Biochemist: The target is a poly(rC)-binding protein-like protein from Bilateria, possibly a single domain of it: MPVTLKLIVPASQCGSLIGKGGSKIKEIREITGASIQVASEMLPNSTERAVTLSGSADSITKSIYQICCVMLERRKIN

The starting nanobody, numbered sequentially along its chain, is: QVQLVETGGGLVQAGGSLRLSCAASGNISGIILMGWFRQAPGKQRELVAAIMSTGTRIYADSVKGRFTISRDNTKGSVYLQMNSLKPEDTAVYYCAALRKLNPFSGEWYWGRGTQVTVSS

The predicted pose of the binder on its target:
């Protein structure tokens, strides 16, 4: 059964997650097999954005790992 | 190898509060994330909240604004303050830790879980 997980993430981290021209998020999708959507706007009255993950439990687990690795690195500037 | 032990679960009325604690022991080097997942009967386990080694906190949409994750850096303990509890928060709550192994994969460690029951 596919799993869907919606996370609330600081907006300051979403740029690195997406990458220039969406390159990082495409890479994560390819590595993990998960569907990953980063909301284009911050939540109402918030500095955070939603990140929605969908896929098998294994794909979601792999996605969380890749997202964490991106957040551990310095922000990338294109 | 990491052992995780949860405490703080119990029965509480809707609107109430609970504080979960997770103690980590063993080799904690390389842990990049600790947090909480929950599993209600008939549902799949879902992430509730996590805190990264950098201090960045991540929440499931369903608990944002009601739950707060925190960490005691000196003890390697992680806490989940749960406020404004609702019956739909009823679940077994599992502490989890994620170790980085290589650029493509990590290793997850899980506690045995603690029951949280929110009565209407």
């Amino acid at each position: 059964m596919p799993v869907t997980l919606k996370l609330i993430v600081p907006a300051s981290q979403c740029g690195s997650l997406i990458g220039k021209g969406g390159s990082k998020i495409k890479e994560i999708r390819e590595i993990t097999g998960a569907s990953i959507q980063v909301a284009s706007e911050m939540l109402p009255n918030s500095t955070e954005r939603a990140v929605t993950l969908s896929g098998s439990a294994d794909s979601i687990t792999k996605s969380i790992y890749q997202i964490c690795c991106v957040m551990l690195e310095r922000r990338k500037i294109n | 190898q990491v052992q995780l032990v949860e405490t703080g679960g119990g029965l509480v009325q809707a609107g109430g509060s609970l504080r979960l604690s997770c103690a980590a022991s063993g080799n904690i080097s390389g842990i990049i994330l600790m947090g909480w997942f929950r599993q209600a009967p008939g549902k799949q386990r879902e992430l509730v909240a996590a805190i990264m080694s950098t201090g960045t906190r991540i929440y499931a949409d369903s608990v944002k604004g009601r739950f707060t994750i925190s960490r005691d850096n000196t003890k390697g303990s992680v806490y989940l303050q749960m406020n404004s509890l609702k019956p739909e928060d009823t679940a077994v709550y599992y502490c989890a830790a994620l170790r980085k192994l290589n650029p493509f994969s990590g290793e997850w460690y899980w506690g045995r879980g603690t029951q949280v029951t929110v009565s209407s």

Structural biologist: Every structure and binding outcome here comes from prediction, not measurement.

Biochemist: Is G to V at binder position 106 harmful or helpful?

Structural biologist: Very harmful, the prediction says. G106 in CDR3 only grazes the target's Y65, and with valine no reliable pose emerges. The loop may need glycine's small size or backbone freedom.

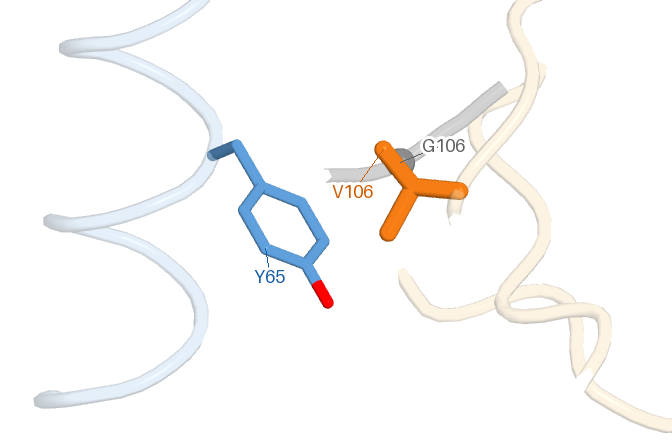
G to V at 106 near target Y65, overlaid on the earlier pose, with the old side chain gray, the new orange and target residues blue. Here and below, any dashes link polar atoms that lie close in one sampled model; the discussion ignores those that don't recur across predictions.

Biochemist: Are K to L at 100 and P to L at 103 likely to hurt binding?

Structural biologist: Yes, they likely hurt it badly. In the reference's CDR3, K100 rests against target Y65, and P103 makes a backbone hydrogen bond to target Q66. The variant has no dependable placement, and either mutation could be responsible.

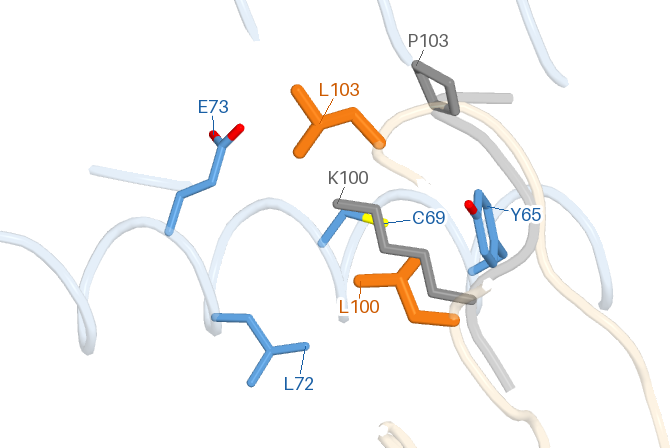
Leucines at 100 and 103, with target Y65, C69, L72 and E73.

Biochemist: Does the variant with Y to W at 59 and L to F at 98 outperform the reference?

Structural biologist: No, it is predicted to underperform. Y59 in CDR2 pairs backbone to backbone with the target's strand at I8, while L98 in CDR3 meets target Y65. The pose becomes uncertain, perhaps because one of the larger rings fits poorly.

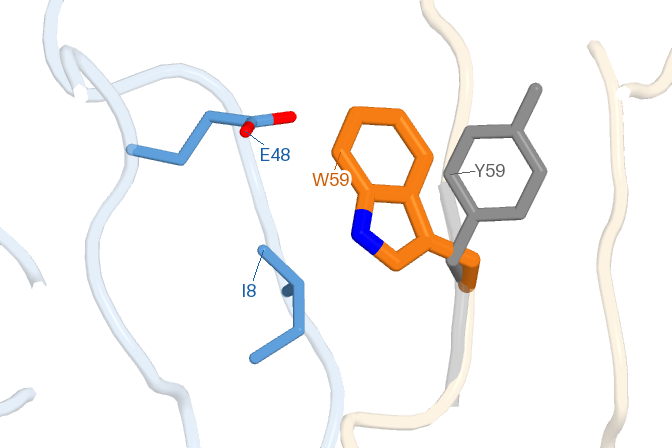
Y to W at 59, overlaid on the earlier pose, with target I8 and E48.

Biochemist: Do I to Y at 32 and R to Y at 57 cost us anything?

Structural biologist: Yes, much of the predicted binding is lost. I32 in CDR1 sits against target Y65 and L72, while R57 in CDR2 just brushes target I8 and P10. No convincing pose remains. Crowding at 32 is plausible, but untested alone.

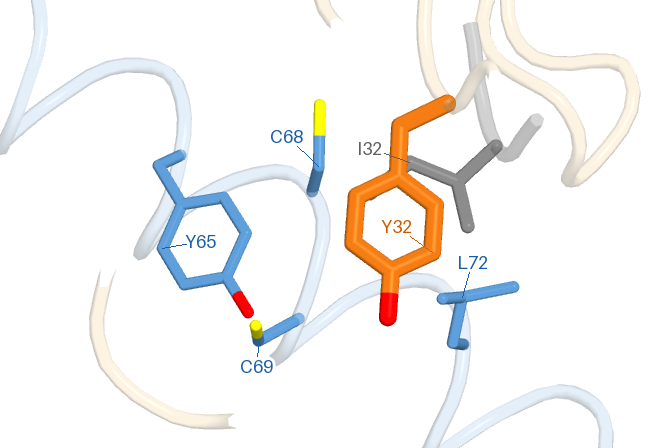
I to Y at 32, with target Y65, C68, C69 and L72.

Biochemist: Rate Y to S at 59 together with G to A at 106.

Structural biologist: Very harmful, most likely. The model cannot settle on a pose. Serine could in principle keep the backbone bond to target I8, but it removes a ring, while alanine adds a methyl near target Y65. Their effects cannot be separated.

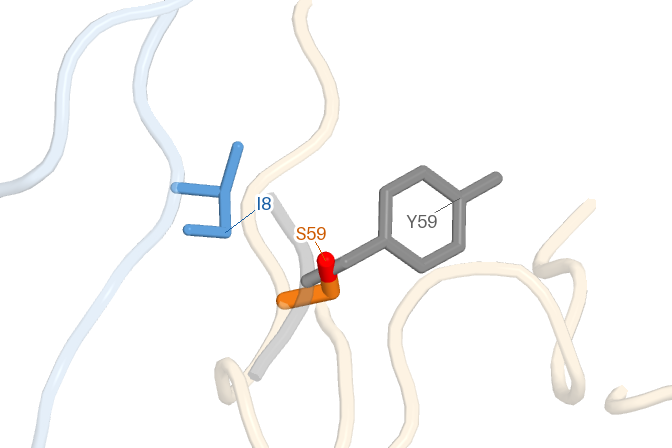
Y to S at 59, with target I8.

Biochemist: Are L to I at 33 and W to S at 108 harmful or helpful?

Structural biologist: Strongly harmful, by prediction. L33 in CDR1 touches target C68, and W108 in CDR3 covers target T61 and I64. The variant finds no trustworthy pose. Serine probably cannot replace that broad nonpolar surface, though branching at 33 may also matter.

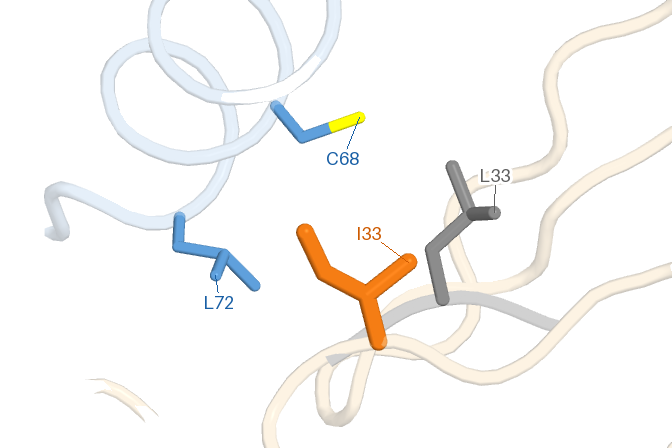
L to I at 33, with target C68 and L72.

Biochemist: Would L to M at 33 with W to G at 108 hurt the interaction?

Structural biologist: Yes, probably severely. Again the placement is unreliable. Methionine could still offer target C68 a nonpolar partner, but glycine leaves no side chain for T61 and I64. Both variants lose the tryptophan, which makes that the suspected cause.

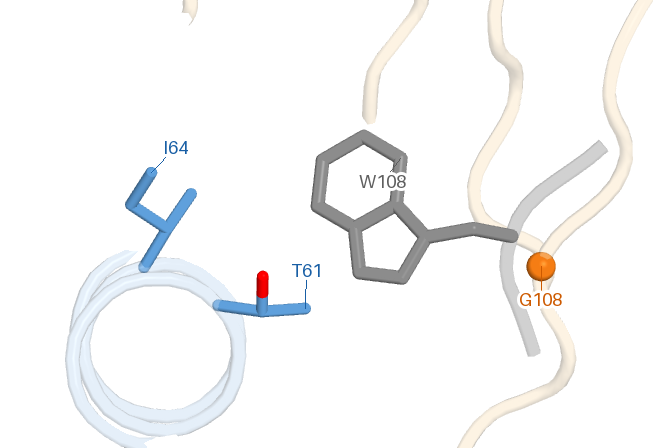
W to G at 108, with target T61 and I64.

Biochemist: Is it correct that N to G at 102 outperforms the reference?

Structural biologist: No, predicted performance is on par. This CDR3 position hydrogen-bonds to target Y65 through its backbone, and glycine does the same, so the side chain seems dispensable. We keep the reference, with N102.

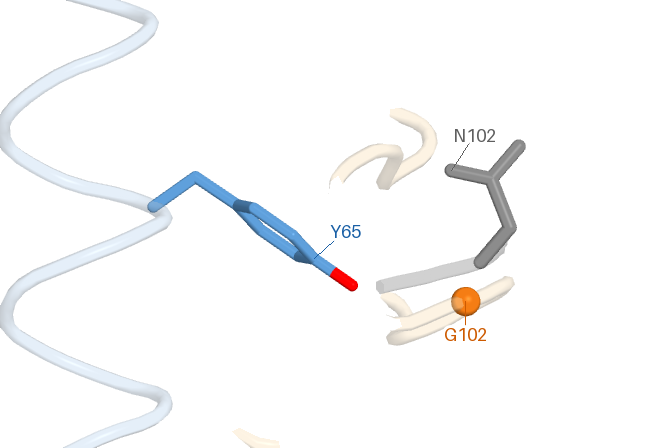
N to G at 102, with target Y65.

Biochemist: Does M to I at 52 cost us any binding?

Structural biologist: No, it gains predicted binding and becomes the reference. M52 in CDR2 reaches target C68, M71 and L72. Isoleucine keeps only C68, but the binder's I32 now meets C68 too, and its I58 meets M71. The shorter nonpolar side chain may let its neighbors settle against the helix.

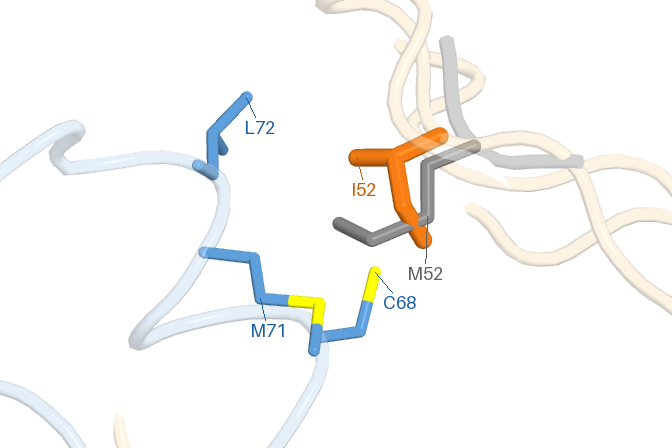
M to I at 52, with target C68, M71 and L72.

Biochemist: How do you rate L to R at 98?

Structural biologist: Very harmful, most likely. Leucine lies against target Y65, whereas arginine finds no consistent partner and the binder adopts a different pose. A long, charged side chain seems ill suited to this nonpolar contact.

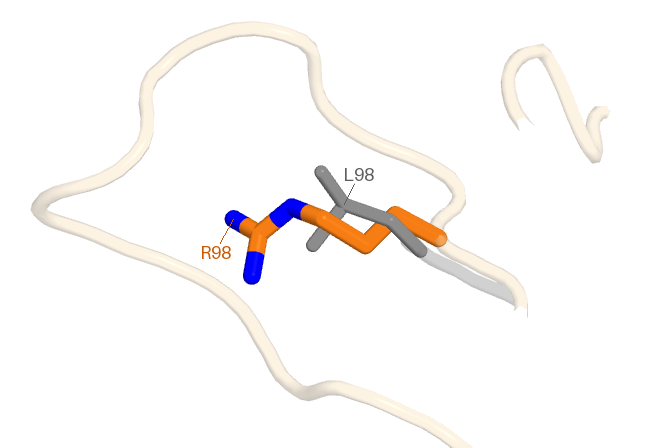
L to R at 98, with the old binder overlaid on the new pose and no target residue close enough to draw.

Biochemist: Are P to T at 103 and F to L at 104 harmful or helpful?

Structural biologist: Helpful, the model suggests, and both carry forward. T103 loses proline's backbone bond to target Q66 and only skims Y65. L104 picks up a backbone bond to Q66 while keeping phenylalanine's contact with target I31. The binder's L101 gains a backbone bond to Y65 as N102 and S105 lose theirs. CDR3 seems to rearrange, and neither mutation earns the credit alone.

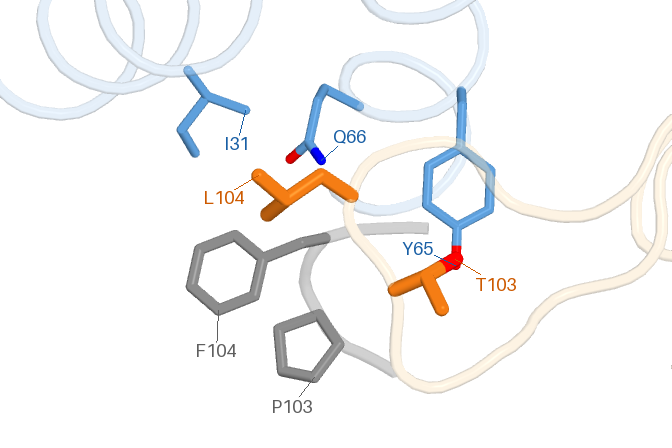
P to T at 103 and F to L at 104, with target I31, Y65 and Q66.

Biochemist: Is L to M at 33 with S to R at 53 likely to hurt?

Structural biologist: No, it should actually help, and both join the reference. M33 keeps the contact with target C68. In CDR2, serine hardly reaches target L72, but arginine lies against it, plausibly using its long hydrocarbon stem. The binder's T54, L98 and K100 also gain contacts with target L72, C68 and C69, respectively. The gain belongs to the pair, though methionine's tolerance here strengthens the earlier suspicion about losing W108.

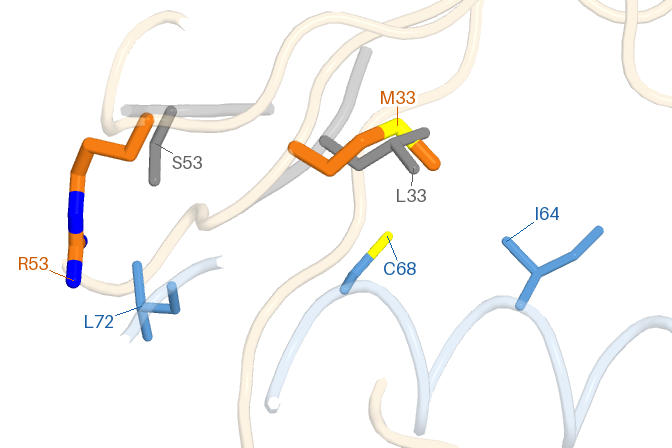
L to M at 33 and S to R at 53, with target I64, C68 and L72.

Biochemist: Does I to S at 52 with L to Y at 104 beat the reference?

Structural biologist: No, it falls far short in the prediction. I52 now spans target C68 and M71, while serine scarcely reaches M71. Y104 still meets target I31 but loses the Q66 bond. The binder's N102 and T103 gain backbone bonds, yet its F37, Q44 and I58 lose contact with target I64, V3 and L7, respectively. Lost nonpolar packing may explain this, though neither mutation is isolated.

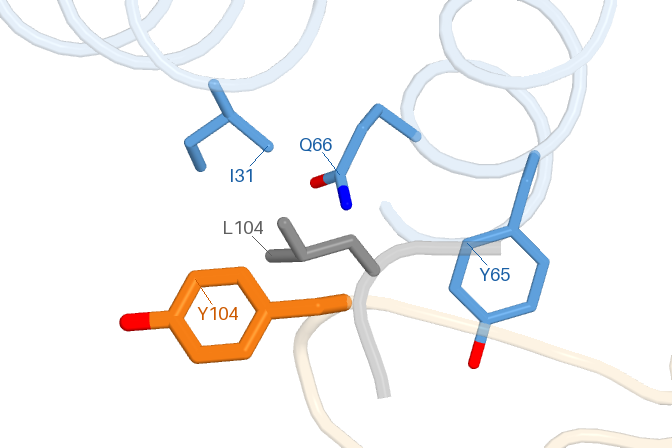
L to Y at 104, with target I31, Y65 and Q66.

Biochemist: Does G to D at 106 cost us anything?

Structural biologist: Yes, predicted binding drops sharply. Aspartate adds bulk and charge where glycine lightly touches target Y65, and no credible pose results. Uncharged valine does likewise, so charge need not be the cause.

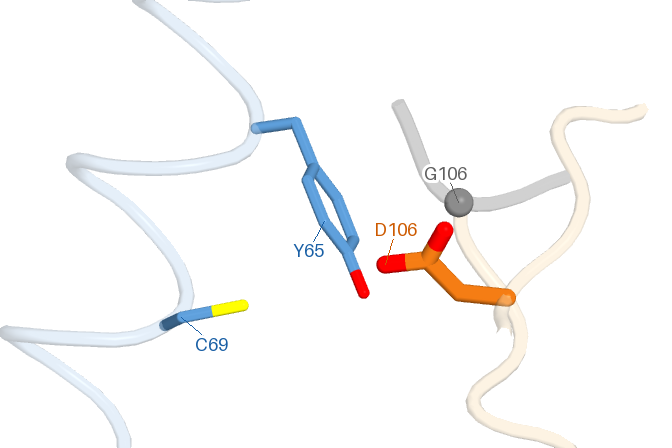
G to D at 106, overlaid on the earlier pose, with target Y65 and C69.

Biochemist: Rate I to V at 58 plus L to I at 98.

Structural biologist: Neutral, most likely. V58 in CDR2 retains target L7 and M71, while I98 keeps Y65 but loses C68. The binder's I32, L47 and L104 add contacts with target Y65, L5 and K62, respectively. These similar nonpolar side chains seem tolerated, but the reference stays.

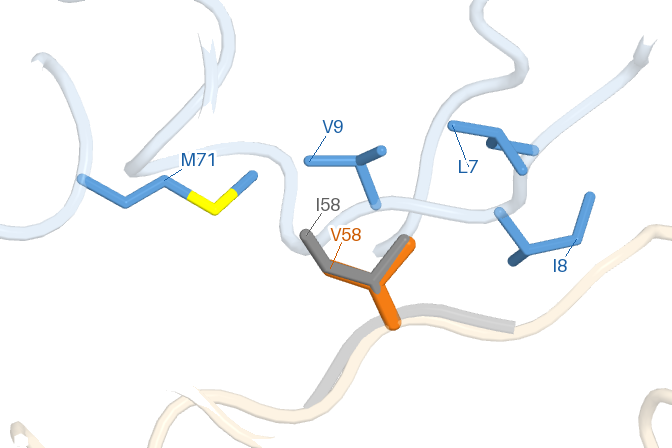
I to V at 58, with target L7, I8, V9 and M71.

Biochemist: Is G to F at 106 harmful or helpful?

Structural biologist: Very harmful, going by the model. A ring might seem a good partner for target Y65, but glycine's glancing contact gives way to an unresolved pose. Every replacement here fares badly, suggesting tight space or a backbone shape that needs glycine.

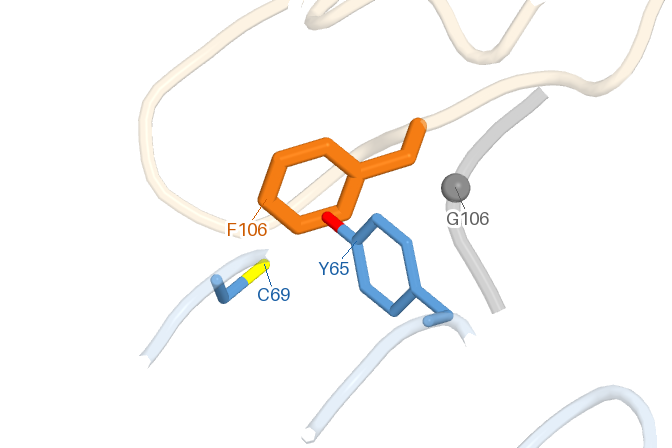
G to F at 106, overlaid on the earlier pose, with target Y65 and C69.

Biochemist: Which design comes out best?

Structural biologist: The one carrying M33, I52, R53, T103 and L104. It has a confidently modelled interface and is predicted to bind far better than the start: QVQLVETGGGLVQAGGSLRLSCAASGNISGIIMMGWFRQAPGKQRELVAAIIRTGTRIYADSVKGRFTISRDNTKGSVYLQMNSLKPEDTAVYYCAALRKLNTLSGEWYWGRGTQVTVSS

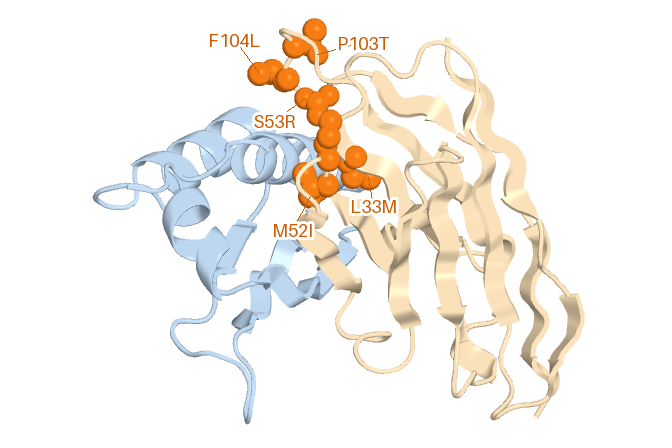
The final complex, with the target pale blue, the binder pale orange and side chains that differ from the start as orange spheres.

Biochemist: What does this target want from a binder?

Structural biologist: The predictions favor nonpolar coverage of the target's helix from T61 to L72. The binder supplies W108 over T61 and I64, a medium aliphatic residue at 98 against Y65, and I32, M33 and I52 around C68, with R53 reaching L72. In CDR3, L104 meets target I31, and the loop's backbone bonds to Y65 and Q66.

Along the target's strand, the binder's Y59 and D61 pair through their backbones with I8 and K6, while its L47 and an aliphatic residue at 58 cover L7. The binder's K64 forms a salt bridge with target E48.

The predictions argue against replacing the binder's G106 or putting arginine at 98. Less certainly, since these mutations come in pairs, they disfavor shrinking W108, replacing Y59, serine at 52, and larger aromatic residues at 32 or 98.